Engineer: The target is a bacterial acylphosphatase: MATHLHITGIVQGVGYRASFDAEARRLNLSGWVRNRRDGSVEALVDGPAEAIENIIAWSRRGPSLARVTDVHVSVVDSPPPHPGRFEVLPTA

The starting nanobody, numbered sequentially along its chain, is: EVQLLESGGGEVQPGGSLRLSCAASGFDVFLWDMSWYRQAPGKQREWVSTIDWKGKITYAESVKGRFTISRDNAKNTLYLQMSSLRAEDTAVYYCAKSFGVTSWSGLVTEYIYWGQGTLVTVKP

Computed backbone of the complex, before any changes:
């Protein structure tokens, strides 16, 4: 199973996606992050529970220019992300 | 490692005041839902107050107007200011870190991390 994050606020055009990617790689998480056309950021992450909790906490803060208003956390039954890889996906 | 260390408990006369502290390490209190719970002898643990990561504060009806929850980012500490204390407030008070996760069914599961507790005794 993987953890899905739906992130809202002033989160596009502020380096959020790139910073999320860097933090996820630092935590050795698998998955992806992308911008959504509605202005939100979406991510899917998989890894040890401690790393998942750490990226959730990071996502609530974001980079200094971001203003995060909500992070909705859910579990999804989709196939696992490609092991050992974290990717930035095209805007959807 | 996540650690929560409560302090500030003690004995107090009815109508008195105490300030409880919960020093946190291993995480930032401003990024999590933080709560106080209490457990009186022989009773189930009951919720007292929460400050969520967005800053929204809620209280149990039994303590509203008498207790104030707060947090300090520089000290990474959660507080509970208790006033107008009553005999029924006697309990072990626990600090808690939590977050909710939504399942595919829509059910929200709460994951809770507990401190060790600090005893508050209000003399009869």
């Amino acid at each position: 199973m993987a953890t899905h994050l739906h992130i809202t606020g002033i989160v596009q055009g502020v380096g959020y996606r790139a910073s999320f990617d860097a933090e996820a790689r630092r935590l050795n998480l698998s998955g992806w992050v992308r911008n959504r056309r509605d202005g939100s950021v979406e991510a899917l992450v998989d890894g040890p529970a401690e790393a998942i909790e750490n990226i959730i906490a990071w996502s609530r803060r974001g980079p200094s220019l971001a203003r995060v208003t909500d992070v909705h956390v859910s579990v999804v039954d989709s196939p696992p992300p490609h092991p050992g890889r974290f990717e930035v996906l095209p805007t959807a | 490692e996540v650690q929560l260390l409560e302090s500030g408990g003690g004995e107090v006369q009815p109508g008195g005041s105490l300030r409880l502290s919960c020093a946190a390490s291993g995480f930032d209190v401003f990024l999590w839902d933080m709560s106080w719970y209490r457990q009186a002898p022989g009773k189930q643990r009951e919720w007292v107050s929460t400050i969520d990561w967005k800053g929204k504060i809620t209280y149990a009806e039994s303590v509203k107007g008498r207790f104030t929850i707060s947090r300090d980012n520089a000290k990474n500490t959660l507080y509970l200011q208790m006033s107008s204390l009553r005999a029924e407030d006697t309990a072990v008070y626990y600090c808690a870190k939590s977050f909710g996760v939504t399942s595919w069914s829509g059910l929200v599961t709460e994951y809770i991390y507990w401190g060790q507790g600090t005893l508050v005794t209000v003399k009869p």

Analyst: Every structure and outcome here is computed, so better and worse refer to predicted interface scores and not to measured affinities.

Engineer: What does Y113N do in the binder's CDR3?

Analyst: This mutant is predicted to bind worse. Tyr113 lies against the target's Glu53 and hydrogen-bonds to it, whereas the asparagine version cannot be placed with confidence. A short polar side chain may be a poor substitute for the ring's bulk. The starting design remains the baseline.

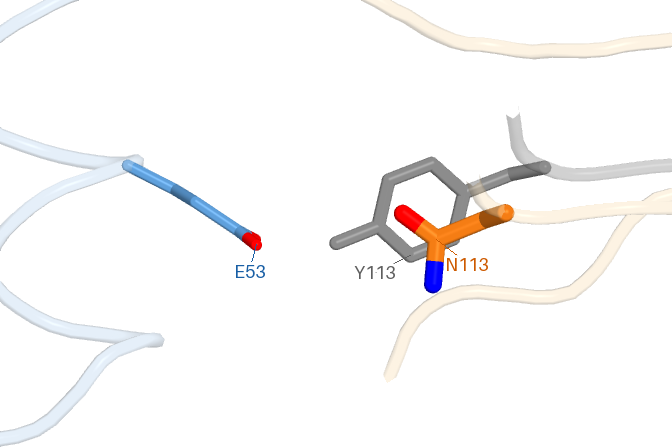
Y113N beside target Glu53, with the old side chain in gray, the new one in orange and the target in blue. In every panel, a dashed line is a polar contact in that particular model; the description keeps to bonds found in a majority of the models.

Engineer: How about L31V, in CDR1?

Analyst: It is inferior by the score. Leu31 rests on Ala57, Arg60 and Arg61 of a target helix, and its backbone hydrogen-bonds to Arg60. The mutant has no reliable pose, but valine, shorter and branched nearer the backbone, probably fits that patch less well.

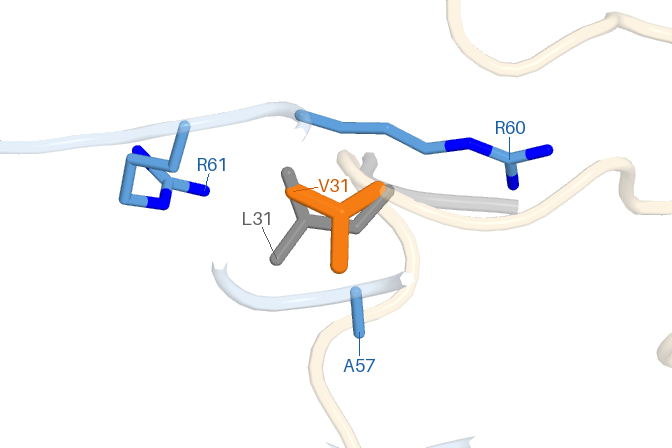
L31V with target Ala57, Arg60 and Arg61.

Engineer: And G100A, in CDR3?

Analyst: It is predicted to be tolerated, without gain, so the baseline stays. Glycine and alanine both only graze the target's Val73. The hydrogen bond from binder Thr102 to target His72 disappears, which suggests that it contributes little.

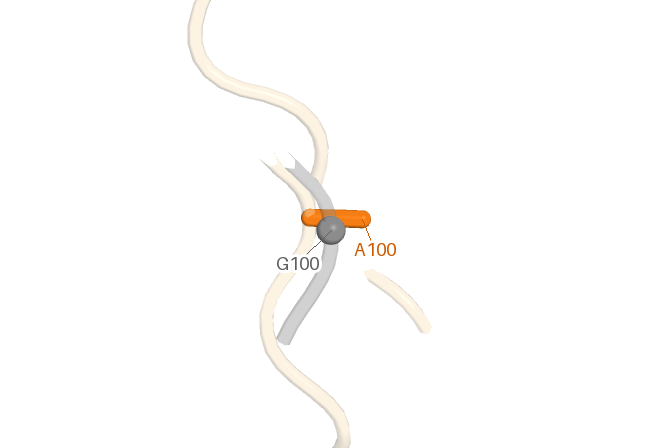
G100A, with no target residue close enough to draw.

Engineer: What happens next door with F99H?

Analyst: It is computed to be neutral and is not kept. Histidine lies against the target's Glu53, as phenylalanine does. Binder Tyr113 loses its packing and hydrogen bond with Glu53, and binder Thr102 its bond to target His72, so these contacts appear dispensable.

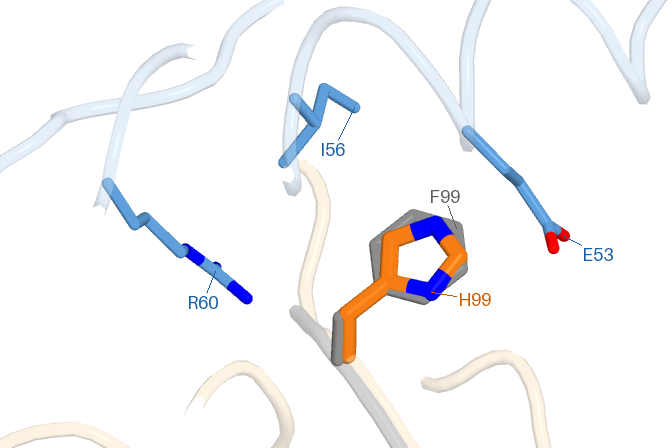
F99H with target Glu53, Ile56 and Arg60.

Engineer: How does L31Q fare?

Analyst: It is predicted to bind far worse. Leucine's fit against the target's Ala57, Arg60 and Arg61 gives way to an uncertain pose. Arginine has a hydrocarbon stem beneath its charged tip, so this patch plausibly suits a nonpolar partner better than glutamine's amide.

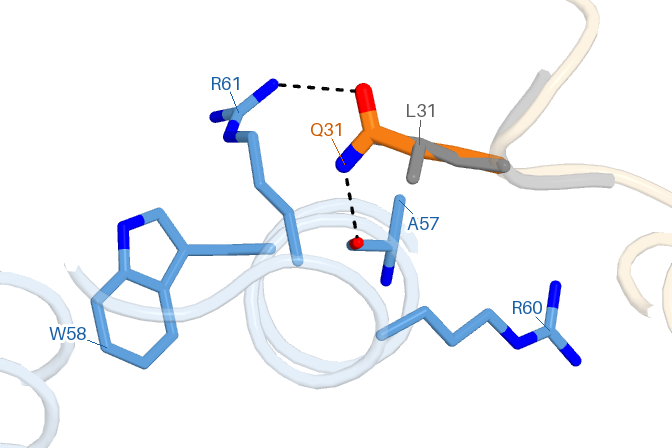
L31Q with target Ala57, Trp58, Arg60 and Arg61.

Engineer: What about Y113F?

Analyst: It is level with the baseline by the score, and tyrosine stays. Phenylalanine lacks the hydroxyl that bonds to the target's Glu53 and makes no lasting target contact. Since asparagine does worse, the ring may matter more than the bond, perhaps by supporting the binder's own loop.

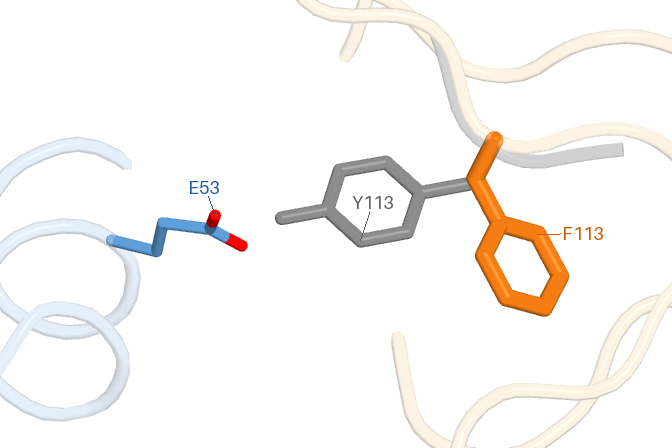
Y113F beside target Glu53.

Engineer: And V101L, in CDR3?

Analyst: That substitution is computed to be unfavorable. Val101 lies along Val73, Ser74 and Val75 of a target strand, and no dependable pose emerges with leucine. Valine's compact, beta-branched shape favors an extended backbone, which may suit this stretch.

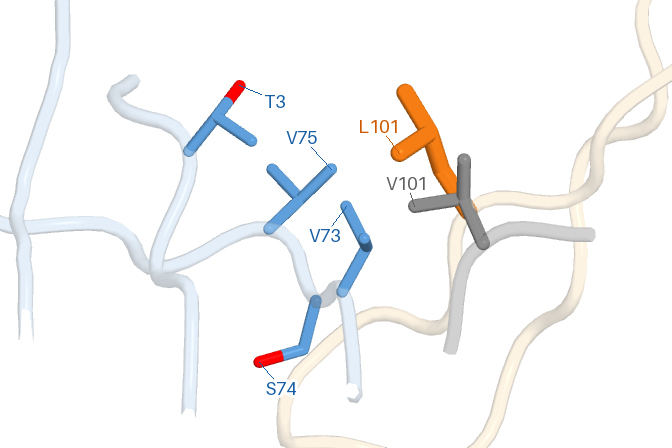
V101L with target Thr3, Val73, Ser74 and Val75.

Engineer: What does W104Y do, further along that loop?

Analyst: It is predicted to bind about as well as the baseline, which stands. Trp104 only brushes the target's Met1 and Val75, while tyrosine settles against Val76. Exchanging one aromatic for another moves the contact with no evident benefit.

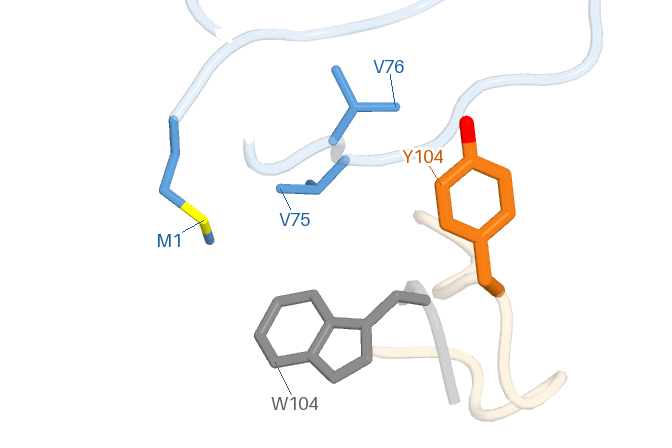
W104Y with target Met1, Val75 and Val76.

Engineer: How about W53D, in CDR2?

Analyst: It is predicted to be severely damaging. Trp53 covers the target's Arg60, Asp70 and Val71, spanning helix and strand. The mutant cannot be placed reliably, but aspartate would remove that broad surface and could put a negative charge near Asp70.

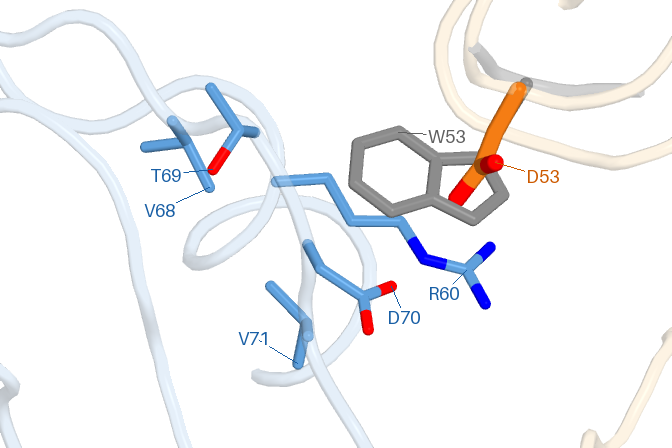
W53D laid onto the baseline's pose, with target Arg60, Asp70 and Val71 among the residues drawn.

Engineer: What comes of L31F?

Analyst: It is far inferior by the score. Where leucine sits on the target's Ala57, Arg60 and Arg61, phenylalanine yields no trustworthy arrangement. With valine and glutamine also worse, I infer that the site needs leucine's size and shape as well as its hydrophobicity.

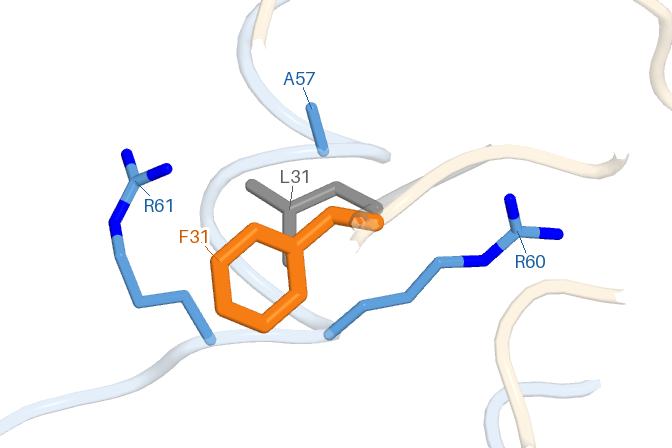
L31F with target Ala57, Arg60 and Arg61.

Engineer: And F99M?

Analyst: It is predicted to be tolerated, leaving the baseline unchanged. The contact shifts from the target's Glu53 to Ile56 on the same helix. Flexible, nonpolar methionine is a reasonable partner for isoleucine, but the trade seems to come out even.

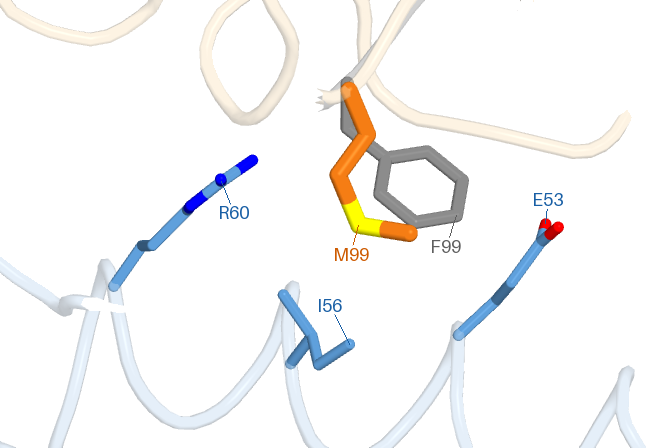
F99M with target Glu53, Ile56 and Arg60.

Engineer: What about W104P?

Analyst: This mutant is predicted to bind far better and becomes the baseline. Proline sits against the target's Val75, which tryptophan only skims, and binder Phe99 gains contact with target Ile56. Proline restricts the backbone, so it may hold CDR3 in a fitting shape that neither tryptophan nor tyrosine enforces.

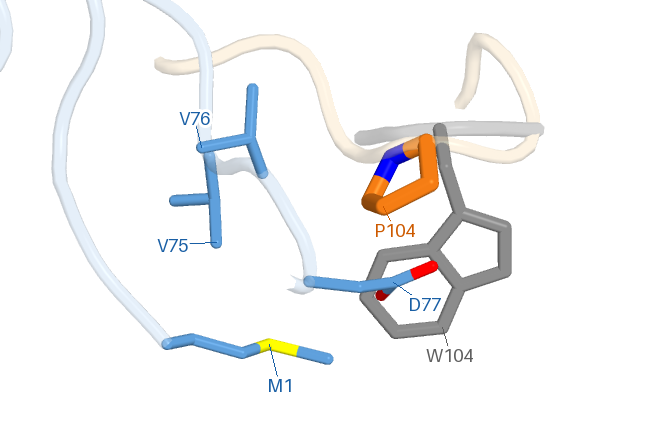
W104P with target Met1, Val75, Val76 and Asp77.

Engineer: With Pro104 in place, what does K97N do?

Analyst: It is computed to be strongly unfavorable. Lys97, at the start of CDR3, forms a salt bridge with the target's Glu53, and the mutant's pose is uncertain. Asparagine is shorter and uncharged, so losing that pairing is the likely cause.

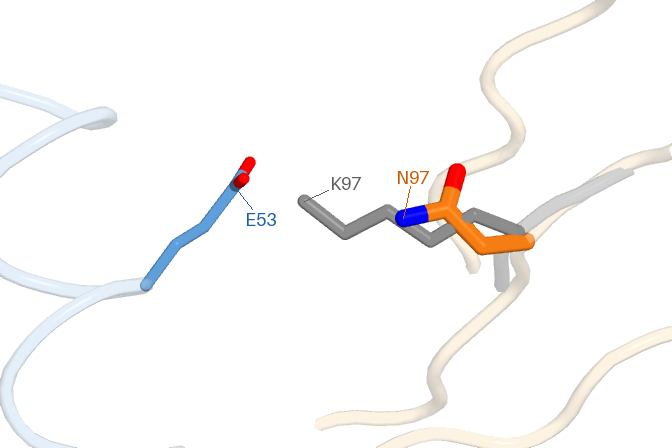
K97N laid onto the baseline's pose, beside target Glu53.

Engineer: How does T102R fare?

Analyst: It is predicted to bind much worse. Thr102 makes backbone-to-backbone hydrogen bonds with the target's Val73 and Val75 and leans on Ser74. Arginine keeps all of these and adds packing against His72, so the contacts do not explain the drop.

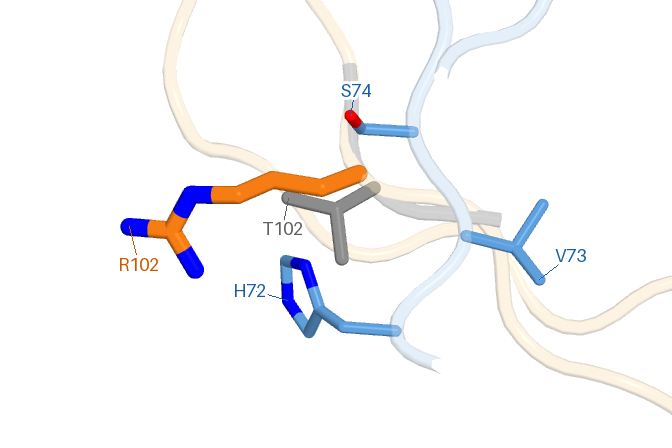
T102R with target His72, Val73 and Ser74.

Engineer: And T102L?

Analyst: It is greatly inferior by the score. The backbone bonds and the contact with target Ser74 persist. Binder Pro104 gains target Asp77, while binder Phe99 loses target Ile56. Leucine and arginine are both longer than threonine and lack its beta branch, so a small residue that favors strands may support the backbone pairing best.

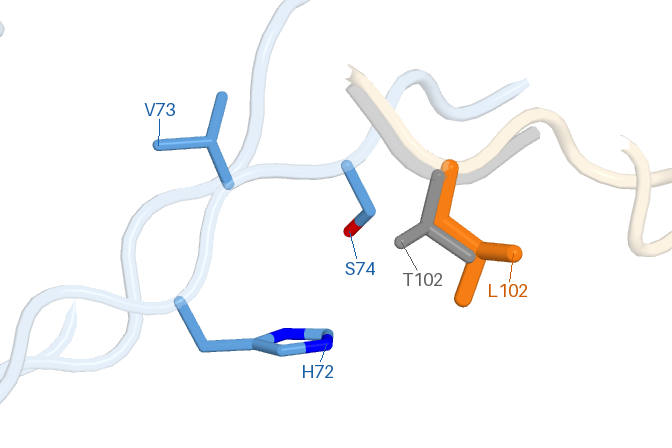
T102L with target His72, Val73 and Ser74.

Engineer: What happens with S103L?

Analyst: It is predicted to be advantageous and joins W104P in the baseline. Leucine, like serine, hardly reaches the target's Val75. Elsewhere, binder Pro104 picks up target Asp77, and binder Leu31 stops packing against target Arg60. The benefit may come from a shift in the loop, but the contacts leave the cause open.

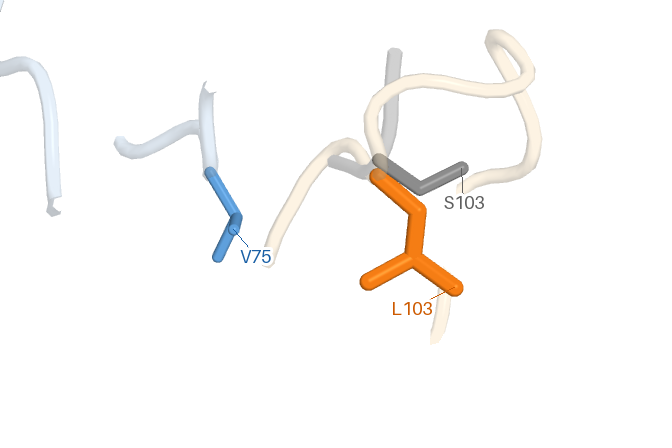
S103L beside target Val75.

Engineer: How about F99L on that baseline?

Analyst: It is superior by the score and is carried forward. Phe99 touches the target's Glu53 and Ile56, whereas leucine keeps only Ile56, and binder Tyr113 lets go of Glu53 altogether. Leucine may fit the nonpolar Ile56 more neatly. Methionine reaches Ile56 without a gain, though on an earlier baseline, so both shape and context could matter.

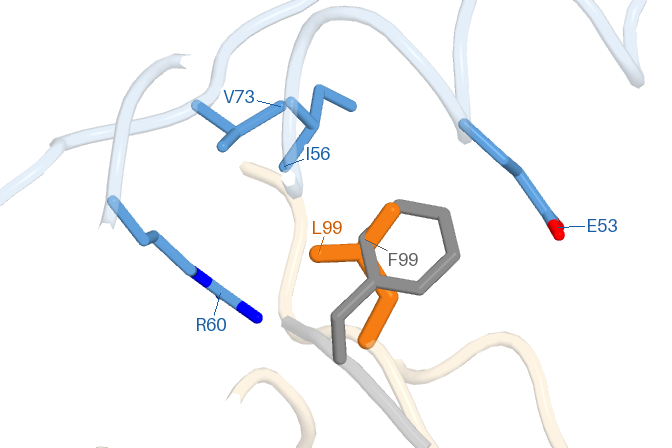
F99L with target Glu53, Ile56, Arg60 and Val73.

Engineer: What does S98I do?

Analyst: It is computed to be unfavorable, so serine stays. Neither residue holds a steady contact with the target, so the interface offers no direct explanation. The bulkier isoleucine might disturb how CDR3 folds.

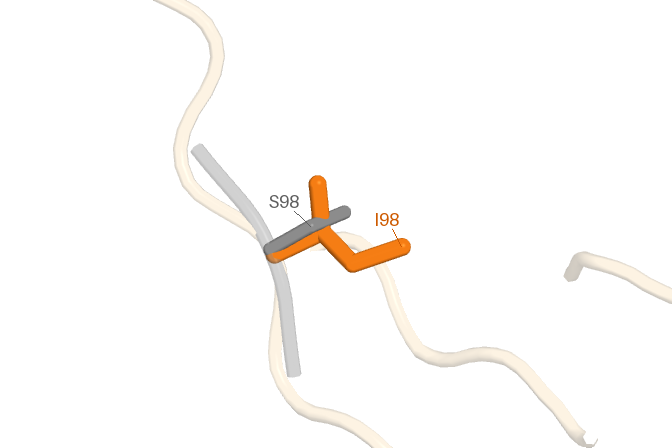
S98I, with no target residue close enough to draw.

Engineer: And W53N?

Analyst: It is predicted to be highly damaging. Tryptophan's spread over the target's Arg60, Asp70 and Val71 is replaced by a pose too uncertain to read. Neutral asparagine and charged aspartate both cost a great deal, which points to loss of the large ring more than to charge repulsion.

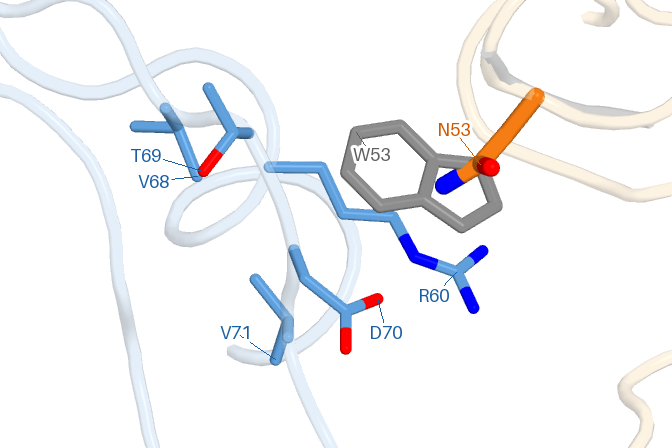
W53N laid onto the baseline's pose, with target Arg60, Asp70 and Val71 among the residues drawn.

Engineer: Which design is best overall?

Analyst: It is F99L/S103L/W104P, which has a confidently modelled interface and is predicted to bind far better than the start: EVQLLESGGGEVQPGGSLRLSCAASGFDVFLWDMSWYRQAPGKQREWVSTIDWKGKITYAESVKGRFTISRDNAKNTLYLQMSSLRAEDTAVYYCAKSLGVTLPSGLVTEYIYWGQGTLVTVKP

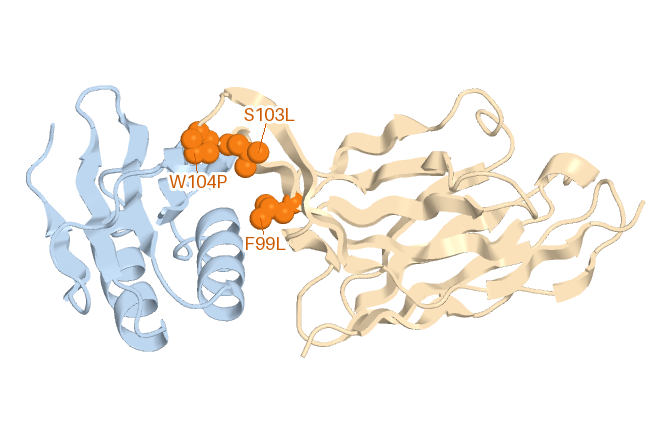
The whole final complex, with the target in pale blue, the binder in pale orange and the F99L/S103L/W104P side chains as orange spheres.

Engineer: What does this target want from a binder?

Analyst: The predictions favor well-fitted nonpolar side chains across its helix and neighboring strand, together with salt bridges. On the helix side, they favor binder Leu31 against target Ala57 and Arg61, binder Leu99 against target Ile56, and the long, positive binder Lys97 opposite target Glu53. The binder's Trp53 supplies a broad ring over target Arg60, Asp70 and Val71. Binder Asp28 and Lys54 pair with target Arg61 and Asp70 respectively, and binder Trp32 covers target Glu53 and Ala57, though no mutant tests those three.

Along the strand, they favor the binder's compact, beta-branched Val101 and Thr102, with the latter's backbone bonded to target Val73 and Val75. Binder Leu103 seems to help indirectly, and the rigid Pro104 lies against target Val75 and Asp77. At binder position 113, an aromatic ring appears to count for more than a hydrogen bond.

In the binder, the predictions argue against small polar replacements at 53, 97 and 113, a smaller, polar or aromatic residue at 31, and added bulk at 98, 101 and 102. An extra contact is not enough by itself to improve predicted binding.